# Side-chain changes in a nanobody against a bacterial nucleotidyltransferase substrate binding protein like protein

The starting design was a 124-residue nanobody (VHH) set against a mostly helical face of its target, a bacterial nucleotidyltransferase substrate binding protein like protein. All structures and binding effects here came from model predictions, and experiments might show otherwise.

Target: MPDSDLVRDILEQMLKATYTIQRRFASIQAPADFLASDEGIDRLDAICMQLIAVGESVKNLDKITGGALLSRYPDIEWRRLMGMRDFLSHHYFDLNEQIVYSVCAKHIPQLQQEIARMLKDLAADSGA

Starting design: QVQLVESGGGLVQPGGSLRLSCAASGFDFIFYGMNWVRQPPGKGLEWVSGIDNDGDVTTYADSVEGRFTIIRDNDKKMVYLQMTSLKTEDTAVYYCARENEPFSFLKKGTYSVEGQGTQVTVSS

Predicted starting complex, target first:
């Protein structure tokens, strides 16, 4: 690893972002709940900002490691995650609440597990 | 209602080429990855190829890699499978299938077959 402290810091920021997404999602029981109140809409927007931040961190992490880190964790399609960030940045008003609900409910828990595993692996490697 | 309509199948000789088409409607096509799956005679479904929602990531089964190309046209809501160097073991009904979840970034996603398929027969 080129700079394990920097890589660890980026991964920790990504992990924190996934916990923030889960906290903001926790009271959402169905996609329509995002649109049912001003608080729901605020949660939707706040979740999308965190999704964008995670995608940026993935791009930065890949650049810093020269592609060597993310290739070791193929259960996540990292290019597709970067593509989601690009979509959110350019086509935000085409996105609907059902899609954000699906990402939060179906995908974020596994992403969180993988980032935690990456951090655990990095800590084990630092003894070398 | 999700609708996937496959076409372009036919009878070809070994070594031949064929292009399958899939017309999609009833859902927001640009949010979903798409797949081709096939069912050989007397056998179960076999995954062939996948493409993500914007066409940037493509994947292929080992048995077709280098011979088949998956393409999508988001403006026309179409998926294609360009098949070359066809073999008798490619004989099957081919189905277009949508990923079950939008914006999936998990490697092992799931998909649903919705259409009637299109028959490809490779024989001398």
């Amino acid at each position: 690893m080129p700079d394990s402290d920097l890589v660890r810091d980026i991964l920790e920021q990504m992990l924190k972002a996934t916990y923030t997404i889960q906290r903001r999602f926790a009271s959402i029981q169905a996609p329509a709940d995002f649109l049912a109140s001003d608080e729901g809409i605020d949660r939707l927007d706040a979740i999308c900002m965190q999704l964008i931040a995670v995608g940026e961190s993935v791009k930065n992490l890949d650049k810093i490691t020269g592609g060597a880190l993310l290739s070791r964790y193929p259960d996540i399609e990292w290019r597709r995650l970067m593509g989601m960030r690009d979509f959110l940045s350019h086509h935000y008003f085409d996105l609907n609440e059902q899609i954000v609900y699906s990402v939060c409910a179906k995908h974020i828990p596994q992403l969180q597990q993988e980032i935690a595993r990456m951090l655990k692996d990095l800590a084990a490697d630092s003894g070398a | 209602q999700v609708q996937l309509v496959e076409s372009g199948g036919g009878l070809v000789q070994p070594g031949g080429s064929l292009r399958l088409s899939c017309a999609a409607s009833g859902f927001d096509f640009i949010f979903y990855g798409m797949n081709w799956v096939r069912q050989p005679p007397g056998k179960g479904l076999e995954w062939v190829s996948g493409i993500d929602n914007d066409g940037d990531v493509t994947t292929y089964a080992d048995s077709v890699e280098g011979r088949f190309t998956i393409i999508r046209d988001n403006d026309k809501k179409m998926v294609y499978l360009q098949m070359t160097s066809l073999k008798t073991e490619d004989t099957a009904v081919y189905y277009c299938a949508r990923e079950n979840e939008p914006f999936s970034f998990l490697k092992k996603g799931t998909y649903s077959v919705e259409g009637q398929g299109t028959q490809v027969t490779v024989s001398s």

Numbering runs sequentially along each chain, without an antibody scheme. The nanobody's third variable loop made most of the contacts, with residues 101 to 107 lying across the target's helices and along the loop bearing its Asp75 and Glu77. Binder Phe31 rested on target Phe87 and Ile99, while binder Asp56 and Glu99 formed salt bridges with target Arg79 and Arg80, respectively. Each trial altered the working design, meaning the best so far, and was compared with it.

## Trial 1: D28S

Binder Asp28, which only grazed target Asn96, became a small, neutral serine. The change was predicted to be deleterious and was dropped. The variant could not be placed reliably on the target, and so faint an original contact did not explain the result.

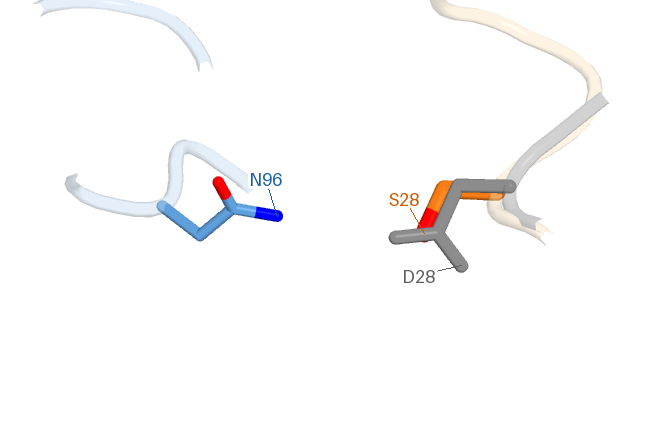
D28S near target Asn96, with the old side chain in gray, the new one in orange and the target in blue. Only one of the repeated predictions is pictured each time, with dashes for its possible hydrogen bonds; the description keeps to bonds found in a majority of the models.

## Trial 2: F103H

Histidine replaced binder Phe103, which lay against target Met84, Phe87 and Ile99. This variant was predicted to bind more weakly and was set aside. Its position was uncertain, but a polar ring probably suited this hydrophobic patch poorly.

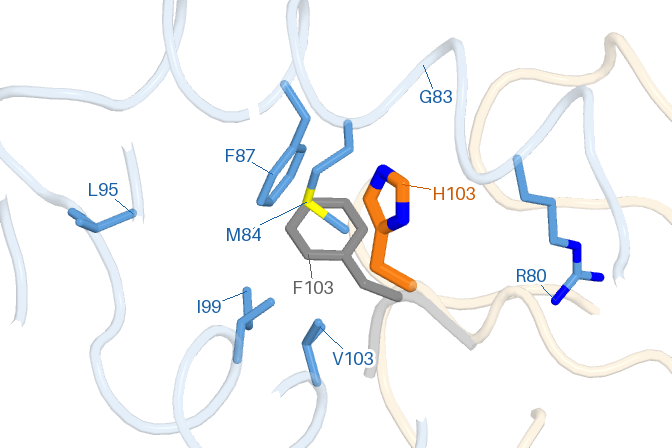
F103H among target residues including Met84, Phe87 and Ile99.

## Trial 3: E101Q

Binder Glu101 hydrogen-bonded to target Ser102 and leaned on target Lys106 and His107. Glutamine, similar in shape but uncharged, took its place. The variant was predicted to bind worse, so glutamate stayed. No dependable bound structure emerged, though glutamine may have given up an attraction to the target lysine while offering no better packing in return.

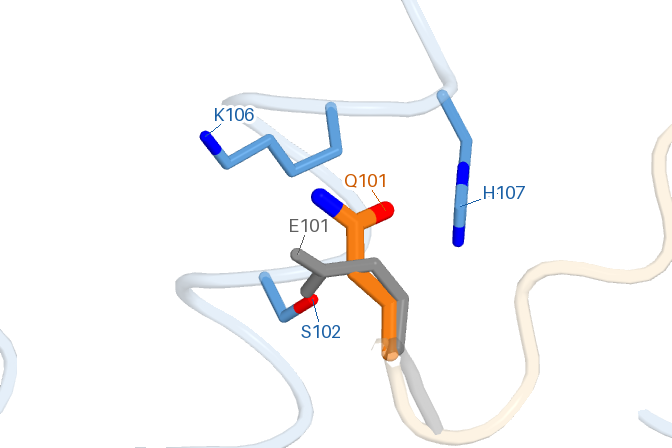
E101Q laid onto the earlier design's pose, beside target Ser102, Lys106 and His107.

## Trial 4: F105Y

Binder Phe105 nestled among target Arg80, Leu81, Met84, His107 and Leu111, its backbone hydrogen-bonded to that of target Glu77. Changing it to tyrosine was predicted to be deleterious, and phenylalanine was retained. The new contacts could not be assigned with confidence. The added hydroxyl plausibly lacked room or a partner in this largely nonpolar pocket.

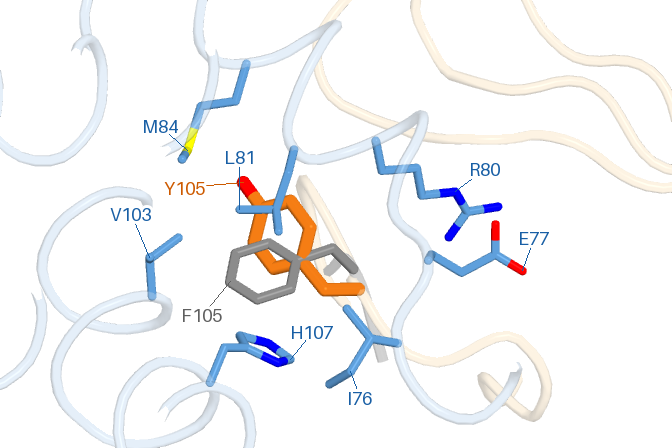
F105Y with target Glu77, Arg80, Leu81, Met84 and His107.

## Trial 5: D28H

Binder Asp28, at the fringe of the interface by target Asn96, was exchanged for histidine. The variant was predicted to bind worse and was discarded. It had no trustworthy placement. Serine and histidine both removed a negative charge, which may have mattered, but the contacts offered no clear reason.

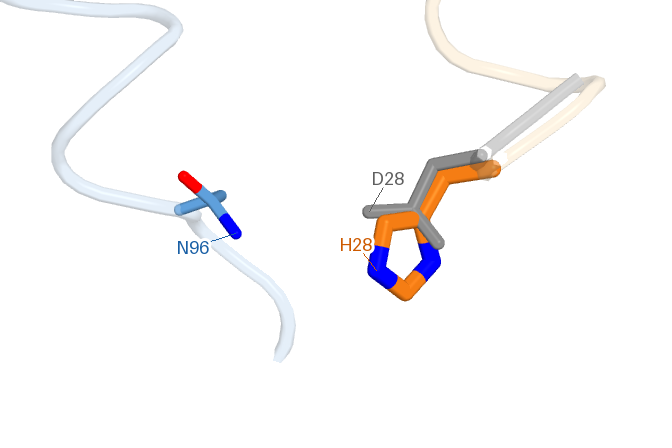
D28H beside target Asn96.

## Trial 6: L106H

Binder Leu106, which touched target His107 and Gln110, became histidine. This was predicted to be deleterious, leaving the starting sequence as the working design. How the variant sat was unclear, although a polar, flat ring may have fitted less well than an aliphatic side chain.

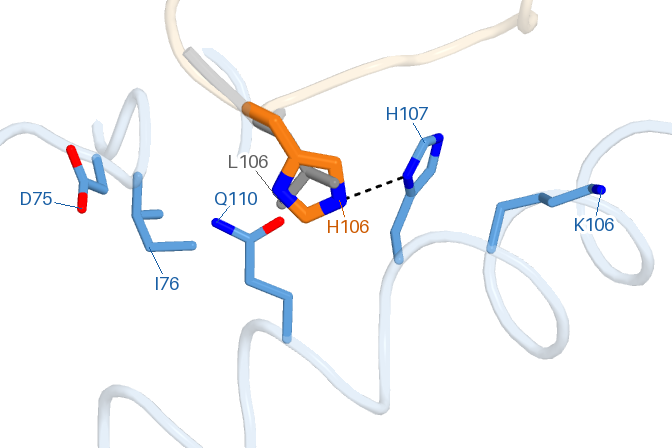
L106H with nearby target residues including His107 and Gln110.

## Trial 7: F103L

Leucine replaced binder Phe103 on the patch formed by target Met84, Phe87 and Ile99. The variant was predicted to bind far more tightly and became the working design.

Leu103 kept contact with target Phe87 and Ile99 and traded target Met84 for Val103. Elsewhere, binder Ile30 reached target His91 and binder Phe31 reached target Asp94 and Leu95, while binder Val57 and Phe105 lost touch with target Arg80. A smaller but still hydrophobic side chain probably let the nanobody settle with its first variable loop closer to the target.

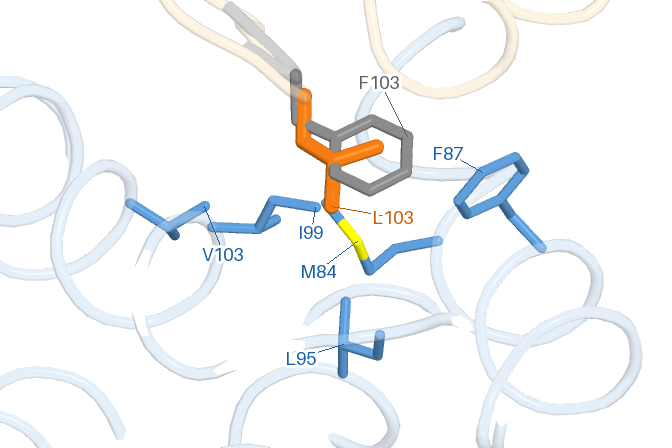
F103L with target Met84, Phe87, Leu95, Ile99 and Val103.

## Trial 8: E101R/S104R

Two binder residues became arginine: Glu101, which contacted target Ser102, Lys106 and His107, and Ser104, whose backbone hydrogen-bonded to target Arg80. The pair was predicted to be strongly deleterious and was not kept. No reliable arrangement was found for the complex. Bulky cations near target Lys106 and Arg80 could have caused repulsion or crowding, but neither change was tested alone.

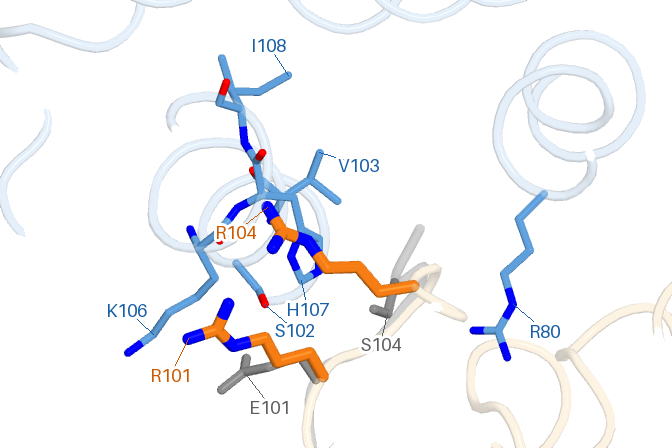
E101R/S104R laid onto the earlier design's pose, with target Arg80, Ser102, Lys106 and His107.

## Trial 9: L106I

Binder Leu106, now touching only target Gln110, was swapped for its isomer isoleucine. The change was predicted to be neutral, so leucine remained. Ile106 contacted both target His107 and Gln110. Taken with the histidine variant, this suggested that aliphatic character mattered more here than branching.

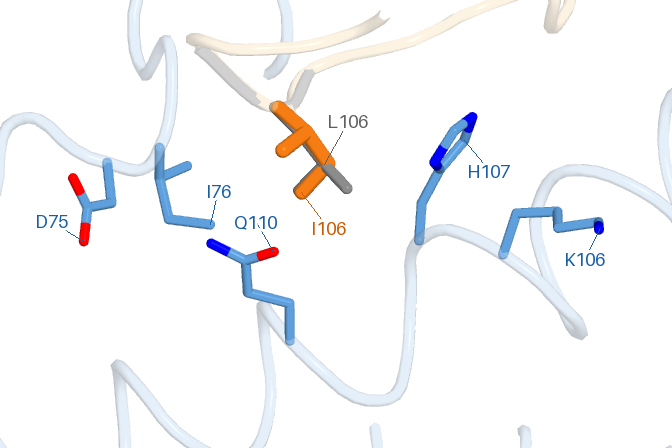
L106I near target Lys106, His107 and Gln110.

## Trial 10: F31L

Binder Phe31, spread across target Phe87, Asp94, Leu95 and Ile99, was reduced to leucine. The variant was predicted to bind more weakly and was dropped.

Leu31 held only target Phe87 and Ile99. Several contacts reverted to the starting pattern: binder Ile30 left target His91, binder Leu103 moved from target Val103 to Met84, and binder Val57 and Phe105 regained target Arg80. Binder Pro102 also lost a backbone hydrogen bond to target His107. The broad ring probably helped sustain the newer seating.

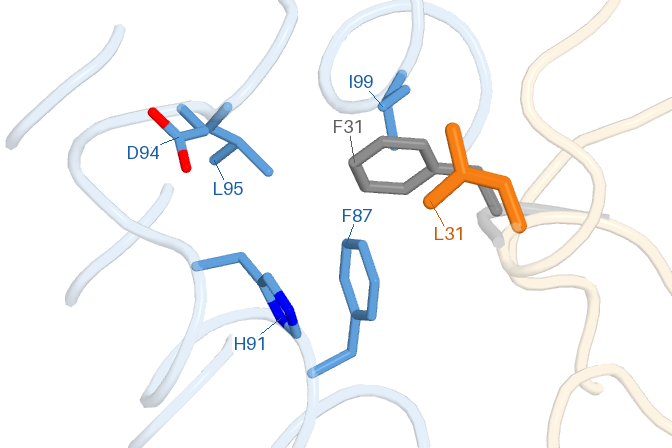
F31L with target Phe87, His91, Asp94, Leu95 and Ile99.

## Trial 11: N53R

Arginine replaced binder Asn53, which rested against target Phe87. The variant was predicted to bind worse, and asparagine stayed. Arg53 kept that contact and added a hydrogen bond to the backbone of target Arg80, while binder Leu106 regained target His107. These gains did not explain the outcome, though an unpaired positive charge near target Arg80 may have been costly.

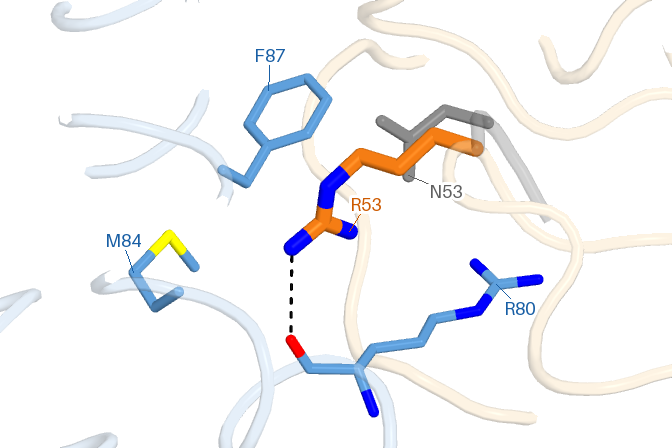
N53R with target Arg80, Met84 and Phe87.

## Trial 12: G109R

Binder Gly109, which had no lasting contact with the target, became arginine. The change was predicted to be beneficial and was carried forward. Arg109 formed a salt bridge with target Glu77 and lay against target Arg80, while binder Ser104 and Leu106 picked up contacts with target His107. Pairing with the glutamate apparently helped outweigh the repulsion between the two arginines.

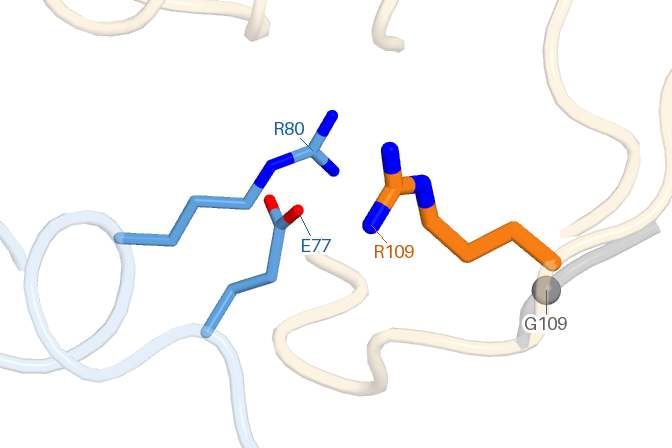
G109R with target Glu77 and Arg80.

## Trial 13: K107R

Binder Lys107 shared a backbone-to-backbone hydrogen bond with target Asp75 and a salt bridge with target Glu77, resting against both. Substituting arginine was predicted to be neutral, and the working design kept lysine. Arg107 preserved the backbone bond, moved its salt bridge to target Asp75 and hydrogen-bonded to the backbone of target Pro74. One charge pair seemingly stood in for the other.

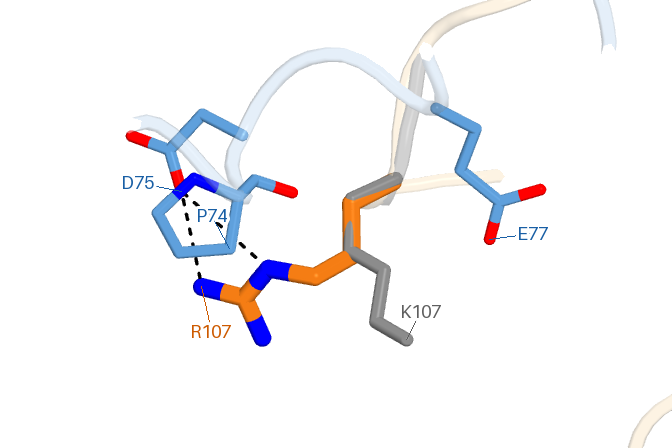
K107R alongside target Pro74, Asp75 and Glu77.

## Trial 14: D54S/E101L

Binder Asp54, which lay on target Phe87, became serine. At the same time, leucine replaced binder Glu101, which hydrogen-bonded to target Ser102, touched target His107 and by now formed a salt bridge with target Lys106. The variant was predicted to bind better, and both changes entered the working design.

Ser54 only brushed target Phe87, and Leu101 lay against target Lys106 and His107 without the former polar bonds. Binder Arg109 added packing against target Glu77, while binder Leu106 lost target His107. Leucine may have supplied nonpolar packing that glutamine could not, or removing a charge beside target Phe87 may have helped. The two contributions could not be separated.

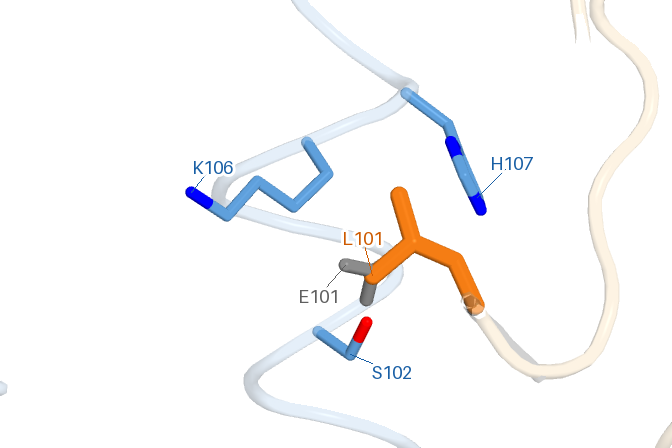
E101L with target Ser102, Lys106 and His107.

## Trial 15: K107Y

Tyrosine replaced binder Lys107, still bonded to the backbone of target Asp75 and paired with target Glu77. The variant was predicted to bind more weakly and was set aside. Tyr107 kept the backbone bond and touched both acidic residues, but the salt bridge vanished, as did the packing of binder Arg109 against target Glu77. Since arginine had been tolerated, loss of the positive charge was the likely cause.

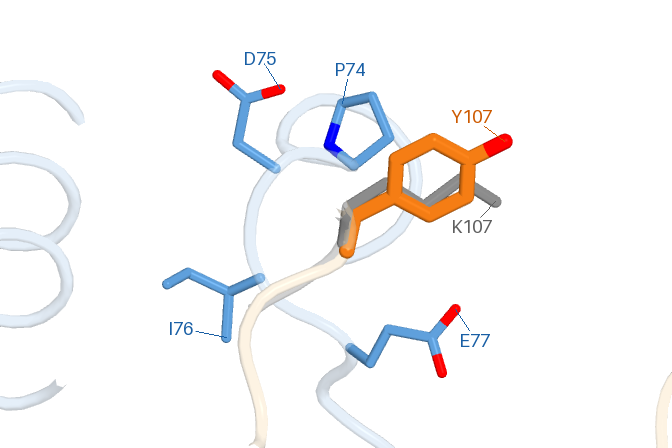
K107Y alongside target Pro74, Asp75, Ile76 and Glu77.

## The resulting design: D54S/E101L/F103L/G109R

The best design overall came from trial 14. It was predicted to bind far better than the start, with a confidently modelled interface.

Final design: QVQLVESGGGLVQPGGSLRLSCAASGFDFIFYGMNWVRQPPGKGLEWVSGIDNSGDVTTYADSVEGRFTIIRDNDKKMVYLQMTSLKTEDTAVYYCARENLPLSFLKKRTYSVEGQGTQVTVSS

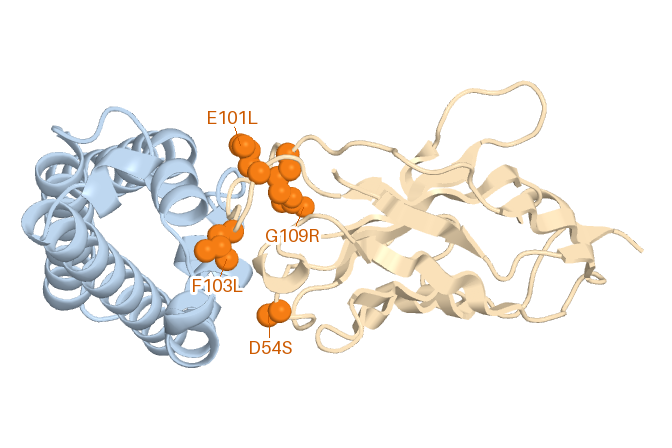
The whole final complex, with the target in pale blue, the binder in pale orange and the D54S/E101L/F103L/G109R side chains as orange spheres.

## What this target wants from a binder

The predictions favored a hydrophobic center. Binder Phe105 filled the pocket lined by target Leu81, Met84 and Leu111, while binder Phe31 and Leu103 covered target Phe87 and Ile99. Size preferences were local: phenylalanine was favored over leucine at binder position 31, and the reverse at 103. Either leucine or isoleucine served at binder position 106, and binder Leu101 and Ser54 were supported only as a pair.

Around that center, the predictions favored complementary charges, with lysine or arginine at binder position 107 and arginine at 109 facing the target's acidic Asp75 and Glu77 loop. Binder Glu99 remained paired with target Arg80, though it was never varied. The changes they disfavored were more polar rings at binder positions 103, 105 and 106, serine or histidine at 28, glutamine at 101, tyrosine at 107, and arginine at 53 or at 101 and 104 together.